# Mutating a minibinder against a STAS/SEC14 domain-containing protein

The target is a STAS/SEC14 domain-containing protein from Hyphomicrobiales.

Target sequence: MTLGPNFDLSSWPIARYQMPAHVPDDMAQASIAEFDALLARNQRFVLVFHGPEMPKDSKHFMKLYRDWFKRTRATQQRLCAGGIRIEPDARRRTSFAVKALSLANKVFLPYPYRVVANDSDALTQARAWLKD

Starting binder, 68 residues: NRRKEYYLKLLEKIAKKLAEKLDKKDDDDPDDVLDVAFYFFNPLYHYVENEDDEKFEKFLRKLARALD

A model of the two together, with the target as the first chain:
Amino acid sequence: MTLGPNFDLSSWPIARYQMPAHVPDDMAQASIAEFDALLARNQRFVLVFHGPEMPKDSKHFMKLYRDWFKRTRATQQRLCAGGIRIEPDARRRTSFAVKALSLANKVFLPYPYRVVANDSDALTQARAWLKD
Amino acid sequence: NRRKEYYLKLLEKIAKKLAEKLDKKDDDDPDDVLDVAFYFFNPLYHYVENEDDEKFEKFLRKLARALD
């Protein structure tokens, strides 16, 4: 399974995305193409997010990501059964900052969203979402 | 705690407005909604990384005024 360097599909239908620390401008289109390829599979999946919430100094990527999100929102709603962030540090997981972002994501994203403590909890949640 | 509860309600209100604009529009002005979403989420991402309550509070108040 070859979407690109930022996705790990070895546990499909769990798609793990590693947000890079930085996306050079000349790699921005290729990075978005990975997301397009994910949706082009036309199969239900759960996203598990790794890495920072957004890349540093990556304005071109962020513009393309925003445009991608808008044009694919309905497809994401149909194919993505949920999104998961793993935050093992209990202090961070219960912090106001993480609660605030989680609340915003739960309202804004076209799929359910959860922050969990570990990979085992992520797999359990993903299996539950995929069952329906 | 009381201040942070207020901020959570404000964030929820803003996020709901943005989601409604994205979901209900097949319209020709998606850039305005995306620009506002980008303006909203980027500081929130930075807040998660840095936890600077004072700077984030100032941002939220500016955004709430702009959306009125």
């Amino acid at each position: 399974m070859t979407l690109g360097p930022n996705f790990d599909l070895s546990s499909w239908p769990i798609a793990r995305y590693q947000m890079p620390a930085h996306v050079p401008d000349d790699m921005a289109q290729a990075s978005i193409a990975e997301f397009d390829a994910l949706l082009a599979r036309n199969q239900r999946f759960v996203l598990v997010f790794h890495g920072p919430e957004m890349p540093k100094d990556s304005k071109h990527f962020m513009k393309l990501y925003r445009d991608w999100f808008k044009r694919t929102r309905a497809t994401q709603q149909r194919l993505c059964a949920g999104g998961i962030r793993i935050e093992p540090d209990a202090r961070r997981r219960t912090s106001f900052a993480v609660k605030a972002l989680s609340l915003a994501n739960k309202v804004f994203l076209p799929y359910p969203y959860r922050v969990v403590a570990n990979d085992s909890d992520a797999l359990t949640q993903a299996r539950a979402w995929l069952k329906d | 705690n009381r201040r942070k509860e207020y901020y959570l309600k404000l964030l929820e209100k803003i996020a709901k407005k943005l989601a409604e604009k994205l979901d209900k529009k097949d319209d020709d002005d998606p850039d305005d909604v995306l620009d506002v979403a980008f303006y909203f989420f980027n500081p929130l991402y930075h807040y998660v990384e840095n936890e600077d309550d004072e700077k984030f509070e100032k941002f939220l108040r500016k955004l709430a005024r702009a959306l009125d």

Every structure and binding outcome here comes from prediction, and none has been measured.

## Design 1: Leu22 to Trp, His46 to Trp, Glu51 to Tyr

With these three mutations, the binder likely ranks below the reference, meaning the best design so far, here the starting sequence. In the reference, Leu22 on the first helix rests against the target's Arg73 and Phe108, His46 grazes its Met54, and Glu51 forms salt bridges with its Arg91 and Arg92. The variant cannot be placed reliably, but lost charge pairing and added bulk are both plausible costs. The mutations are dropped.

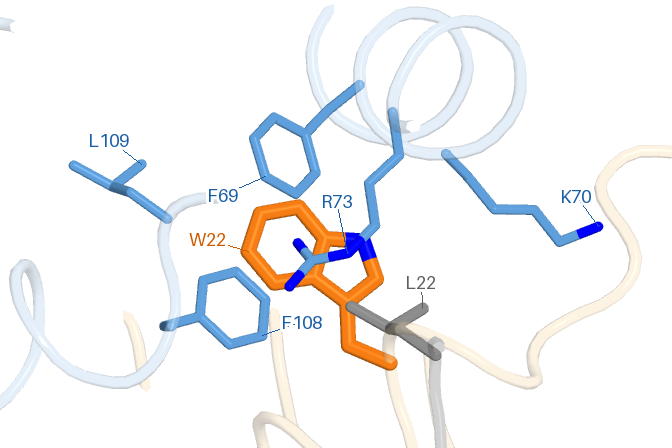
Leu22 to Trp, overlaid on the earlier design's pose near target Arg73 and Phe108, with the old side chain gray, the new one orange and target residues blue. Dashes in these pictures mark polar contacts in a single prediction; the text follows the consensus of the predictions, so the two can differ.

## Design 2: Phe38 to Arg, Tyr47 to Ala

Introduced into this binder, the pair is a predicted setback for binding and is discarded. Both residues sit on the second helix, Phe38 against the target's Met62 and Arg66, and Tyr47 against its Phe96 and Ala97. No dependable pose emerges. Arginine would bring a positive charge near Arg66, and alanine removes an aromatic ring, so either could be responsible.

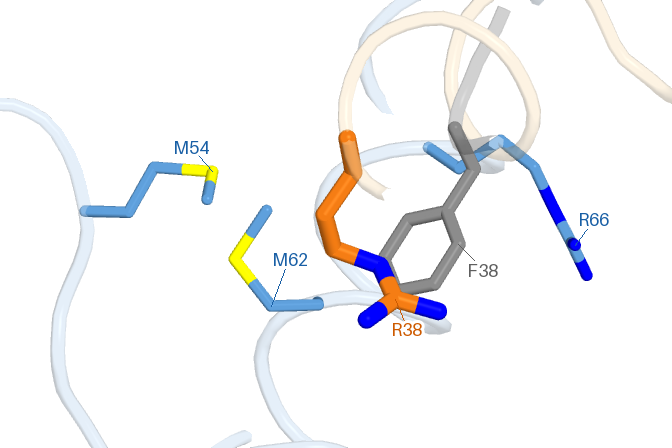
Phe38 to Arg, with target Met54, Met62 and Arg66.

## Design 3: Leu11 to Val, Leu44 to Phe, Glu49 to Phe

Per the model, binding after these mutations moves downward, so the reference stays. Leu11 and Leu44 both meet the target's Ala100, with Leu44 also reaching Leu101, while Glu49 only brushes target Pro52 and Glu53. The new pose is uncertain. Shortening one leucine and enlarging the other may spoil the fit around Ala100.

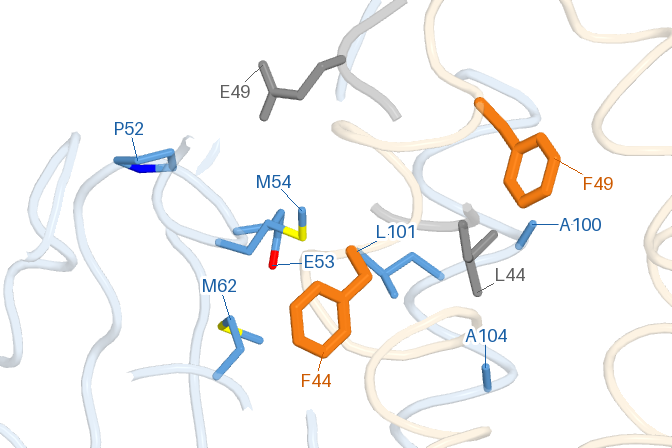
Leu44 to Phe and Glu49 to Phe, overlaid on the earlier pose near target Glu53, Ala100 and Leu101.

## Design 4: Glu12 to Asp, Asn42 to Glu

Carrying these mutations, the binder is expected to bind like the reference. Asp12 keeps the contact with target Leu103, and Glu42 trades asparagine's contact with target Met54 for a salt bridge to Arg66. However, the binder's Asp35 loses its own bridge to that arginine. Nonpolar contacts also reshuffle: Leu18 gains target Val107, while Leu22 loses Phe108 and Leu44 loses Leu101. Gains and losses seem to cancel, and neither mutation is kept.

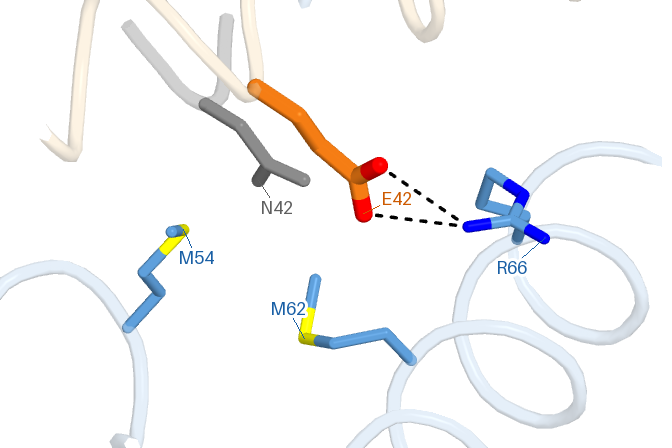
Asn42 to Glu, with target Met54, Met62 and Arg66.

## Design 5: Tyr45 to Gly, Tyr47 to Phe

This variant, set against the reference, is predicted to be a weaker binder and is set aside. Tyr45 lies across the target's Glu53, Met54 and Leu101, and Tyr47 against its Phe96 and Ala97. With no trustworthy pose, glycine is only a suspect: it removes a whole side chain and tends to destabilize helices, whereas phenylalanine gives up just a hydroxyl.

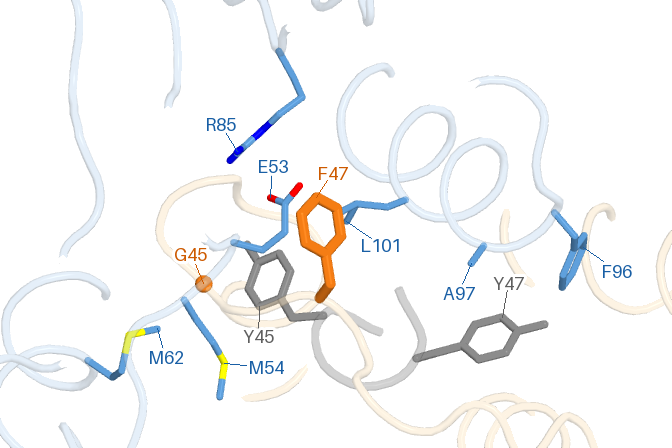
Tyr45 to Gly and Tyr47 to Phe, overlaid on the earlier pose near target Glu53, Met54, Phe96 and Leu101.

## Design 6: Lys4 to Glu, Leu44 to Ile

With these two mutations, the binder likely ranks above the reference, and this design becomes the new reference. Glu4 touches target Phe96 as lysine did, and Ile44 keeps target Ala100 but loses Leu101. Elsewhere, the binder's Leu18 gains target Val107, Ala15 eases away from it, and Leu22 loses Phe108.

These contacts do not readily explain the gain. Glutamate may suit the start of a helix better than lysine, or isoleucine may fit more neatly, but neither is tested alone.

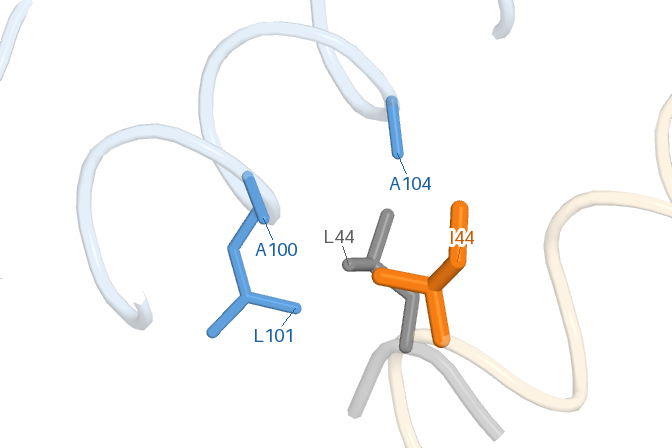
Leu44 to Ile, with target Ala100, Leu101 and Ala104.

## Design 7: Glu5 to Lys, Tyr7 to Ala, Glu49 to Arg

Introduced together, these mutations are a large predicted setback and are dropped. In the reference, Glu5 has no lasting target contact, Tyr7 leans on target Phe96, and Glu49 skims the target's loop at Pro52, Glu53 and Met54. The variant finds no reliable placement. Losing the tyrosine ring could matter, as could two charge reversals.

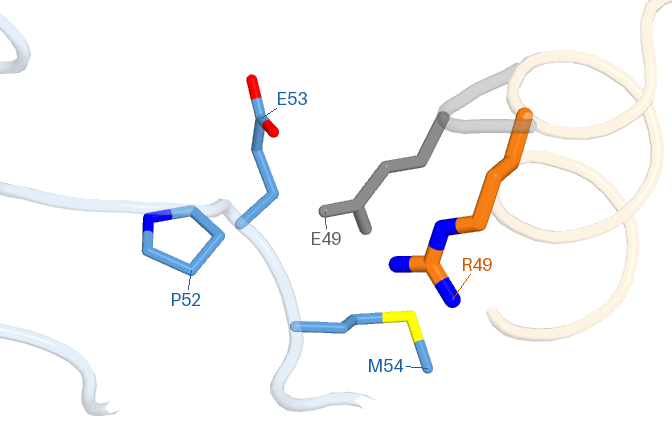
Glu49 to Arg, with target Pro52, Glu53 and Met54.

## Design 8: Glu12 to Met, Ala37 to Met, Glu49 to Arg

Per the model, binding after these mutations moves sharply downward, leaving the reference unchanged. Glu12 normally touches target Leu103, and little Ala37 sits against target Phe108, where methionine may not have room. The pose is too uncertain to check. Arg49, beside the target's loop, is shared with the previous design and is another candidate.

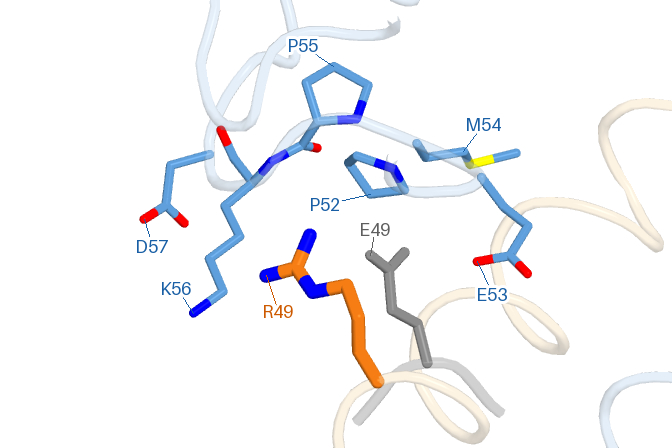
Glu49 to Arg, with the target stretch from Pro52 to Asp57.

## Design 9: Leu11 to Ala, Glu49 to Arg, Ala66 to Leu

Carrying these mutations, the binder is expected to bind far worse than the reference, which stands. The binder's Ala66, on the third helix, makes no consistent target contact. Leu11 covers target Ala100, and trimming it could leave a gap while Arg49 reverses a charge at the interface's edge. The model offers no firm pose to distinguish these effects.

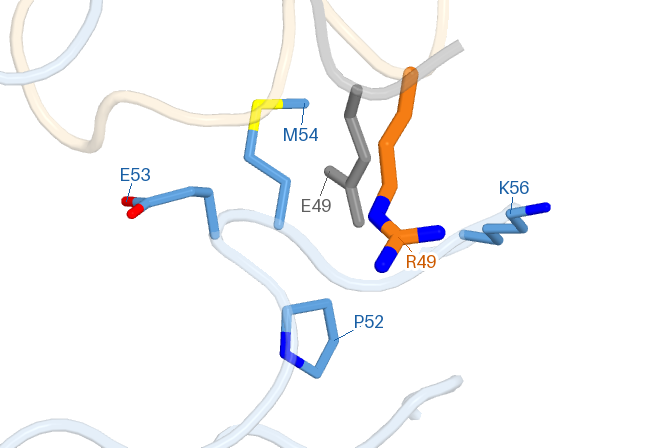
Glu49 to Arg, overlaid on the earlier pose near target Pro52, Glu53, Met54 and Lys56.

## Design 10: Leu34 to Arg, Asp53 to Glu

This variant is predicted to be a weaker binder than the reference and is not kept. Leu34, on the second helix, lies against the target's Lys70 and Arg73, while the binder's Asp53 has no regular target partner. The variant's placement is unresolved. Arginine beside those positive residues might be repelled, though that remains a guess.

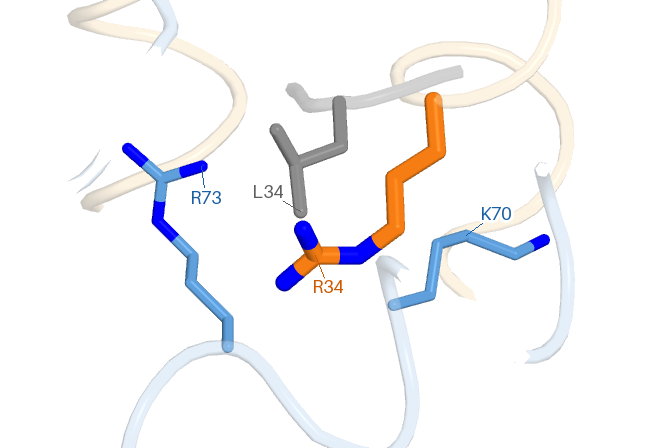
Leu34 to Arg, with target Lys70 and Arg73.

## Design 11: Ala15 to Val, Leu34 to Arg

With this pair, the binder likely ranks below the reference, again without a dependable pose. Ala15 lightly touches the target's Leu103 and Val107, and branched valine is less comfortable in a helix. Arg34 once more replaces the leucine beside target Lys70 and Arg73, but it has a companion mutation both times, so the blame is unsettled. The reference holds.

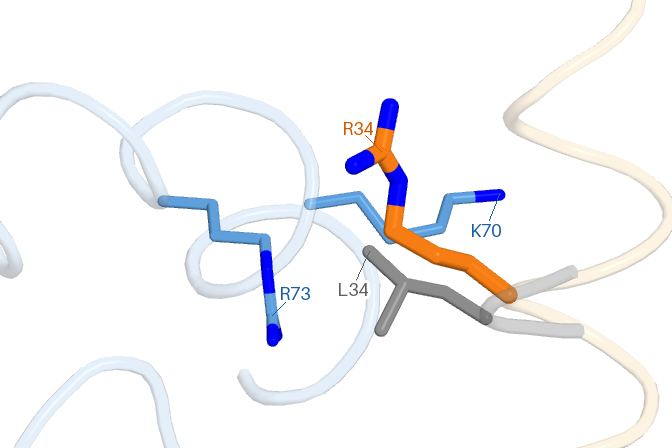
Leu34 to Arg, beside the target's Lys70 and Arg73.

## Design 12: Ala15 to Glu, Ala37 to His, Val48 to Leu

Introduced into this binder, the trio is a major predicted setback and is discarded. All three positions face nonpolar target residues: Ala15 near Leu103 and Val107, Ala37 against Phe108, and Val48 against Ala97 and Leu101. Each replacement is larger, and two are polar. Crowding or buried polarity is plausible, but no reliable pose shows either.

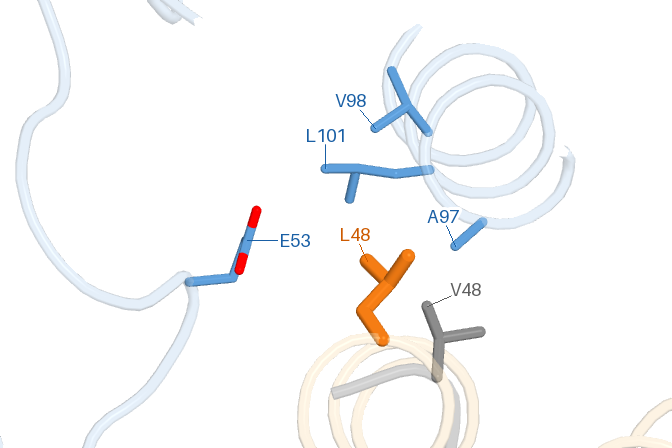
Val48 to Leu, with target Glu53, Ala97, Val98 and Leu101.

## Design 13: Leu11 to Ala, Glu49 to Arg

Per the model, binding after these two mutations falls steeply, and the reference stays. This is design 9 without Ala66 to Leu, so that mutation is not needed for a large drop. The pose is again uncertain, leaving Leu11's reduced reach toward target Ala100, the charge reversal beside the target's loop, or both, as possible causes.

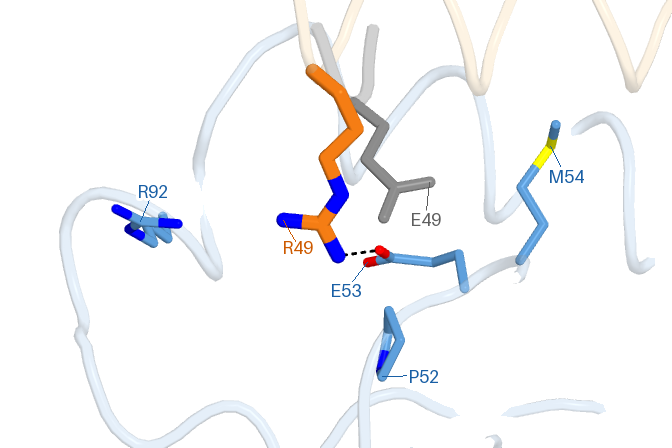
Glu49 to Arg, with target Pro52, Glu53, Met54 and Arg92.

## Design 14: Leu8 to Met, Tyr45 to Val, Glu49 to Arg

Carrying these mutations, the binder is expected to bind worse than the reference, so none is kept. Met8 retains leucine's contacts with target Phe96, Lys99 and Ala100 and adds Leu103. Arg49 donates a hydrogen bond to the backbone of target Met54. Val45 still touches target Glu53, Met54 and Leu101, but loses tyrosine's contacts with Ala104 and Phe108 and its hydrogen bond to Asn105. That lost reach may outweigh the additions.

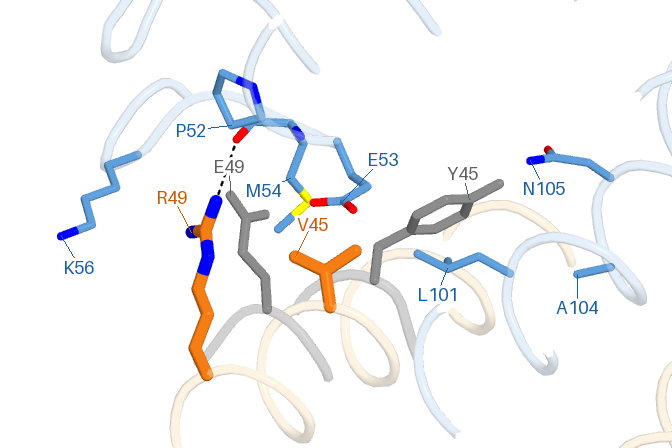
Tyr45 to Val and Glu49 to Arg, with target Glu53, Met54, Leu101, Ala104 and Asn105.

## Design 15: Glu4 to His, Phe41 to Leu, His46 to Leu

This variant, set against the reference, is a weaker binder in the model and is dropped. Glu4 touches target Phe96 and His46 just reaches target Met54, while Phe41 spans the target's Ala104, Val107 and Phe108. Leucine may cover that greasy patch less well than a flat ring, although no firm pose confirms it.

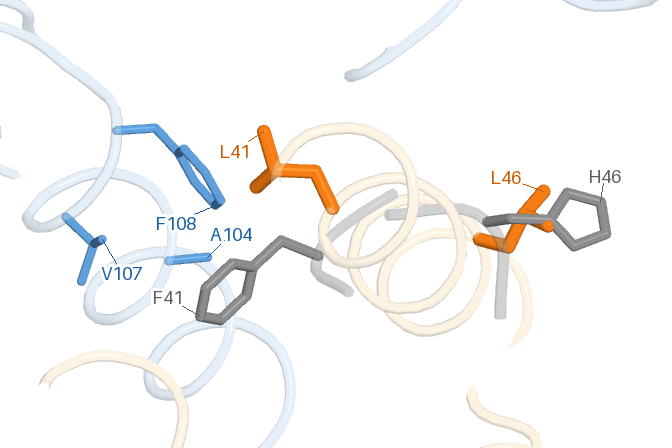
Phe41 to Leu and His46 to Leu, with target Ala104, Val107 and Phe108.

## Design 16: Asp35 to Lys, Glu49 to Arg

With these mutations, the binder likely ranks far below the reference, which remains in place. Asp35 forms a salt bridge with target Lys70, and lysine would turn that attraction into repulsion. The variant has no settled pose. Every design with Arg49 has a weaker prediction, which casts suspicion on it without isolating it.

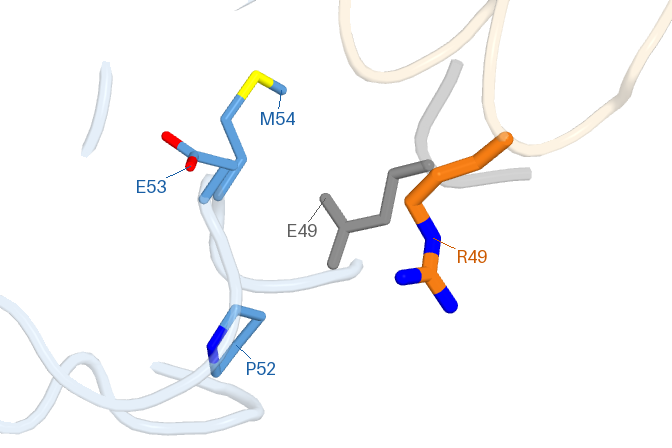
Glu49 to Arg, overlaid on the earlier pose near target Pro52, Glu53 and Met54.

## Design 17: Glu49 to Met, Phe56 to Met

Introduced into this binder, the two methionines are a predicted setback and are not retained. Met49 grazes only target Glu53, where glutamate also brushed Pro52 and Met54. On the third helix, Met56 keeps phenylalanine's contact with target Phe96. Such small differences explain little, though losing an aromatic partner for Phe96 or the negative charge at binder position 49 could contribute.

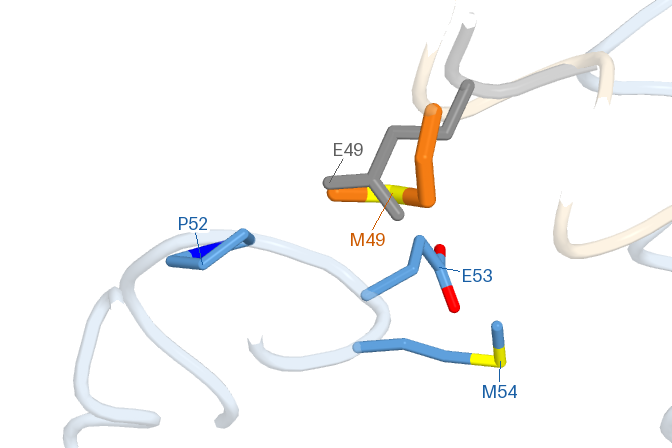
Glu49 to Met, with target Pro52, Glu53 and Met54.

## Design 18: Leu11 to Asp, Phe38 to Trp

Per the model, binding after this pair moves far downward, and the reference is unchanged. Aspartate puts a charge where Leu11 meets the nonpolar target Ala100. Tryptophan enlarges Phe38, which already lies against the target's Arg66 and Phe108. Either could disrupt the fit, but the pose is too doubtful to say which.

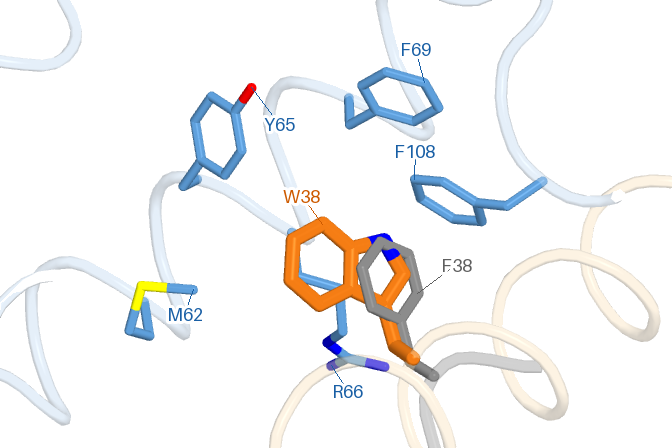
Phe38 to Trp, with target Met62, Tyr65, Arg66, Phe69 and Phe108.

## Design 19: Leu34 to Arg, Phe40 to Leu, Asn42 to Lys

Carrying these mutations, the binder is expected to bind far better than the reference, and it takes over that role. The pose shifts. Arg34 leaves target Lys70 and lies against Phe108 and Arg73, despite sharing the latter's charge. Leu40 meets target Ala104, where phenylalanine had no stable contact, and Lys42 rests on target Met54, which asparagine only skimmed.

Elsewhere, the binder's Asp31 gains a salt bridge to target Arg73, perhaps offsetting the repulsion. Leu11 gains target Phe96 and Ala15 settles onto Leu103, while Phe41 loses Phe108. Since Arg34 also appears in two designs with weaker predictions, the gain probably depends on its companions or on the combination.

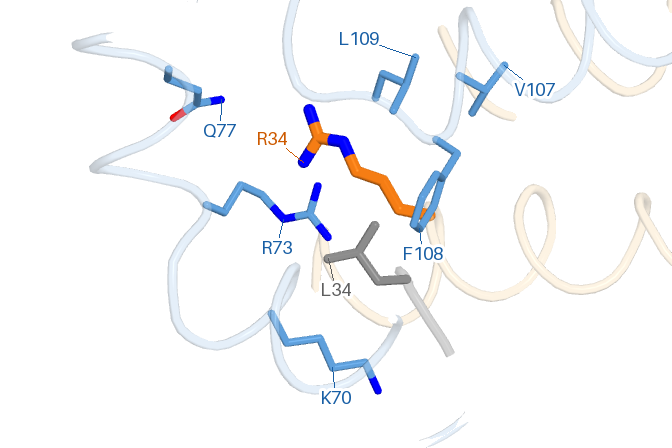
Leu34 to Arg, with target Lys70, Arg73, Val107 and Phe108.

## The resulting binder

Design 19 is the best overall, with a confidently modelled interface and far better predicted binding than the start. It carries Lys4 to Glu, Leu34 to Arg, Phe40 to Leu, Leu44 to Ile and Asn42 to Lys.

Final sequence: NRREEYYLKLLEKIAKKLAEKLDKKDDDDPDDVRDVAFYLFKPIYHYVENEDDEKFEKFLRKLARALD

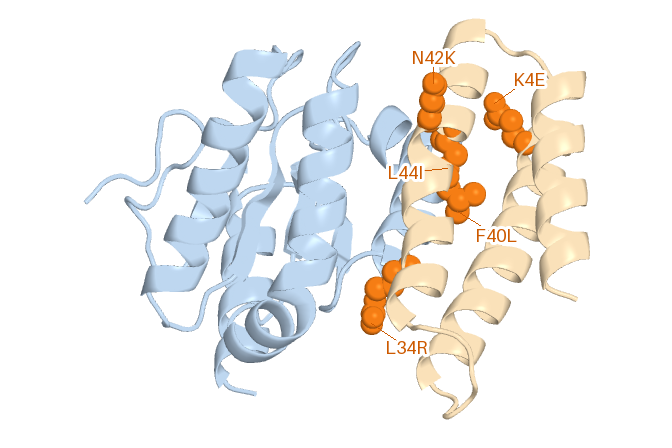
The final complex, with the target pale blue, the binder pale orange and side chains that differ from the start as orange spheres.

## What this target wants from a binder

The predictions favor nonpolar coverage of the target's helical face from Phe96 to Phe108. The binder's Tyr7, Tyr47, Val48 and Phe56 gather around Phe96, while aliphatic Leu8, Leu11, Ile44 and Leu40 cover the small Ala100 and Ala104. Alanines at binder positions 15 and 37 fit against target Leu103, Val107 and Phe108.

Aromatic rings on the second helix are also favored. The binder's Phe38 meets target Met62, Arg66 and Phe108, and Phe41 meets Leu101 and Ala104. Tyr45 lies against target Met54 and hydrogen-bonds to Glu53, while Tyr39 hydrogen-bonds to Arg66.

At the edges, the predictions favor the acidic Asp31 and Asp35 opposite target Arg73 and Lys70, and they favor Arg34 only in the design that also has Leu40 and Lys42. They argue against shrinking or charging Leu11, enlarging Ala15 or Ala37, replacing Phe38, Phe41 or Tyr45, and giving up Asp35 or Glu49. Because every design changes several residues, these are leanings of the model, with no single position tested alone against the reference.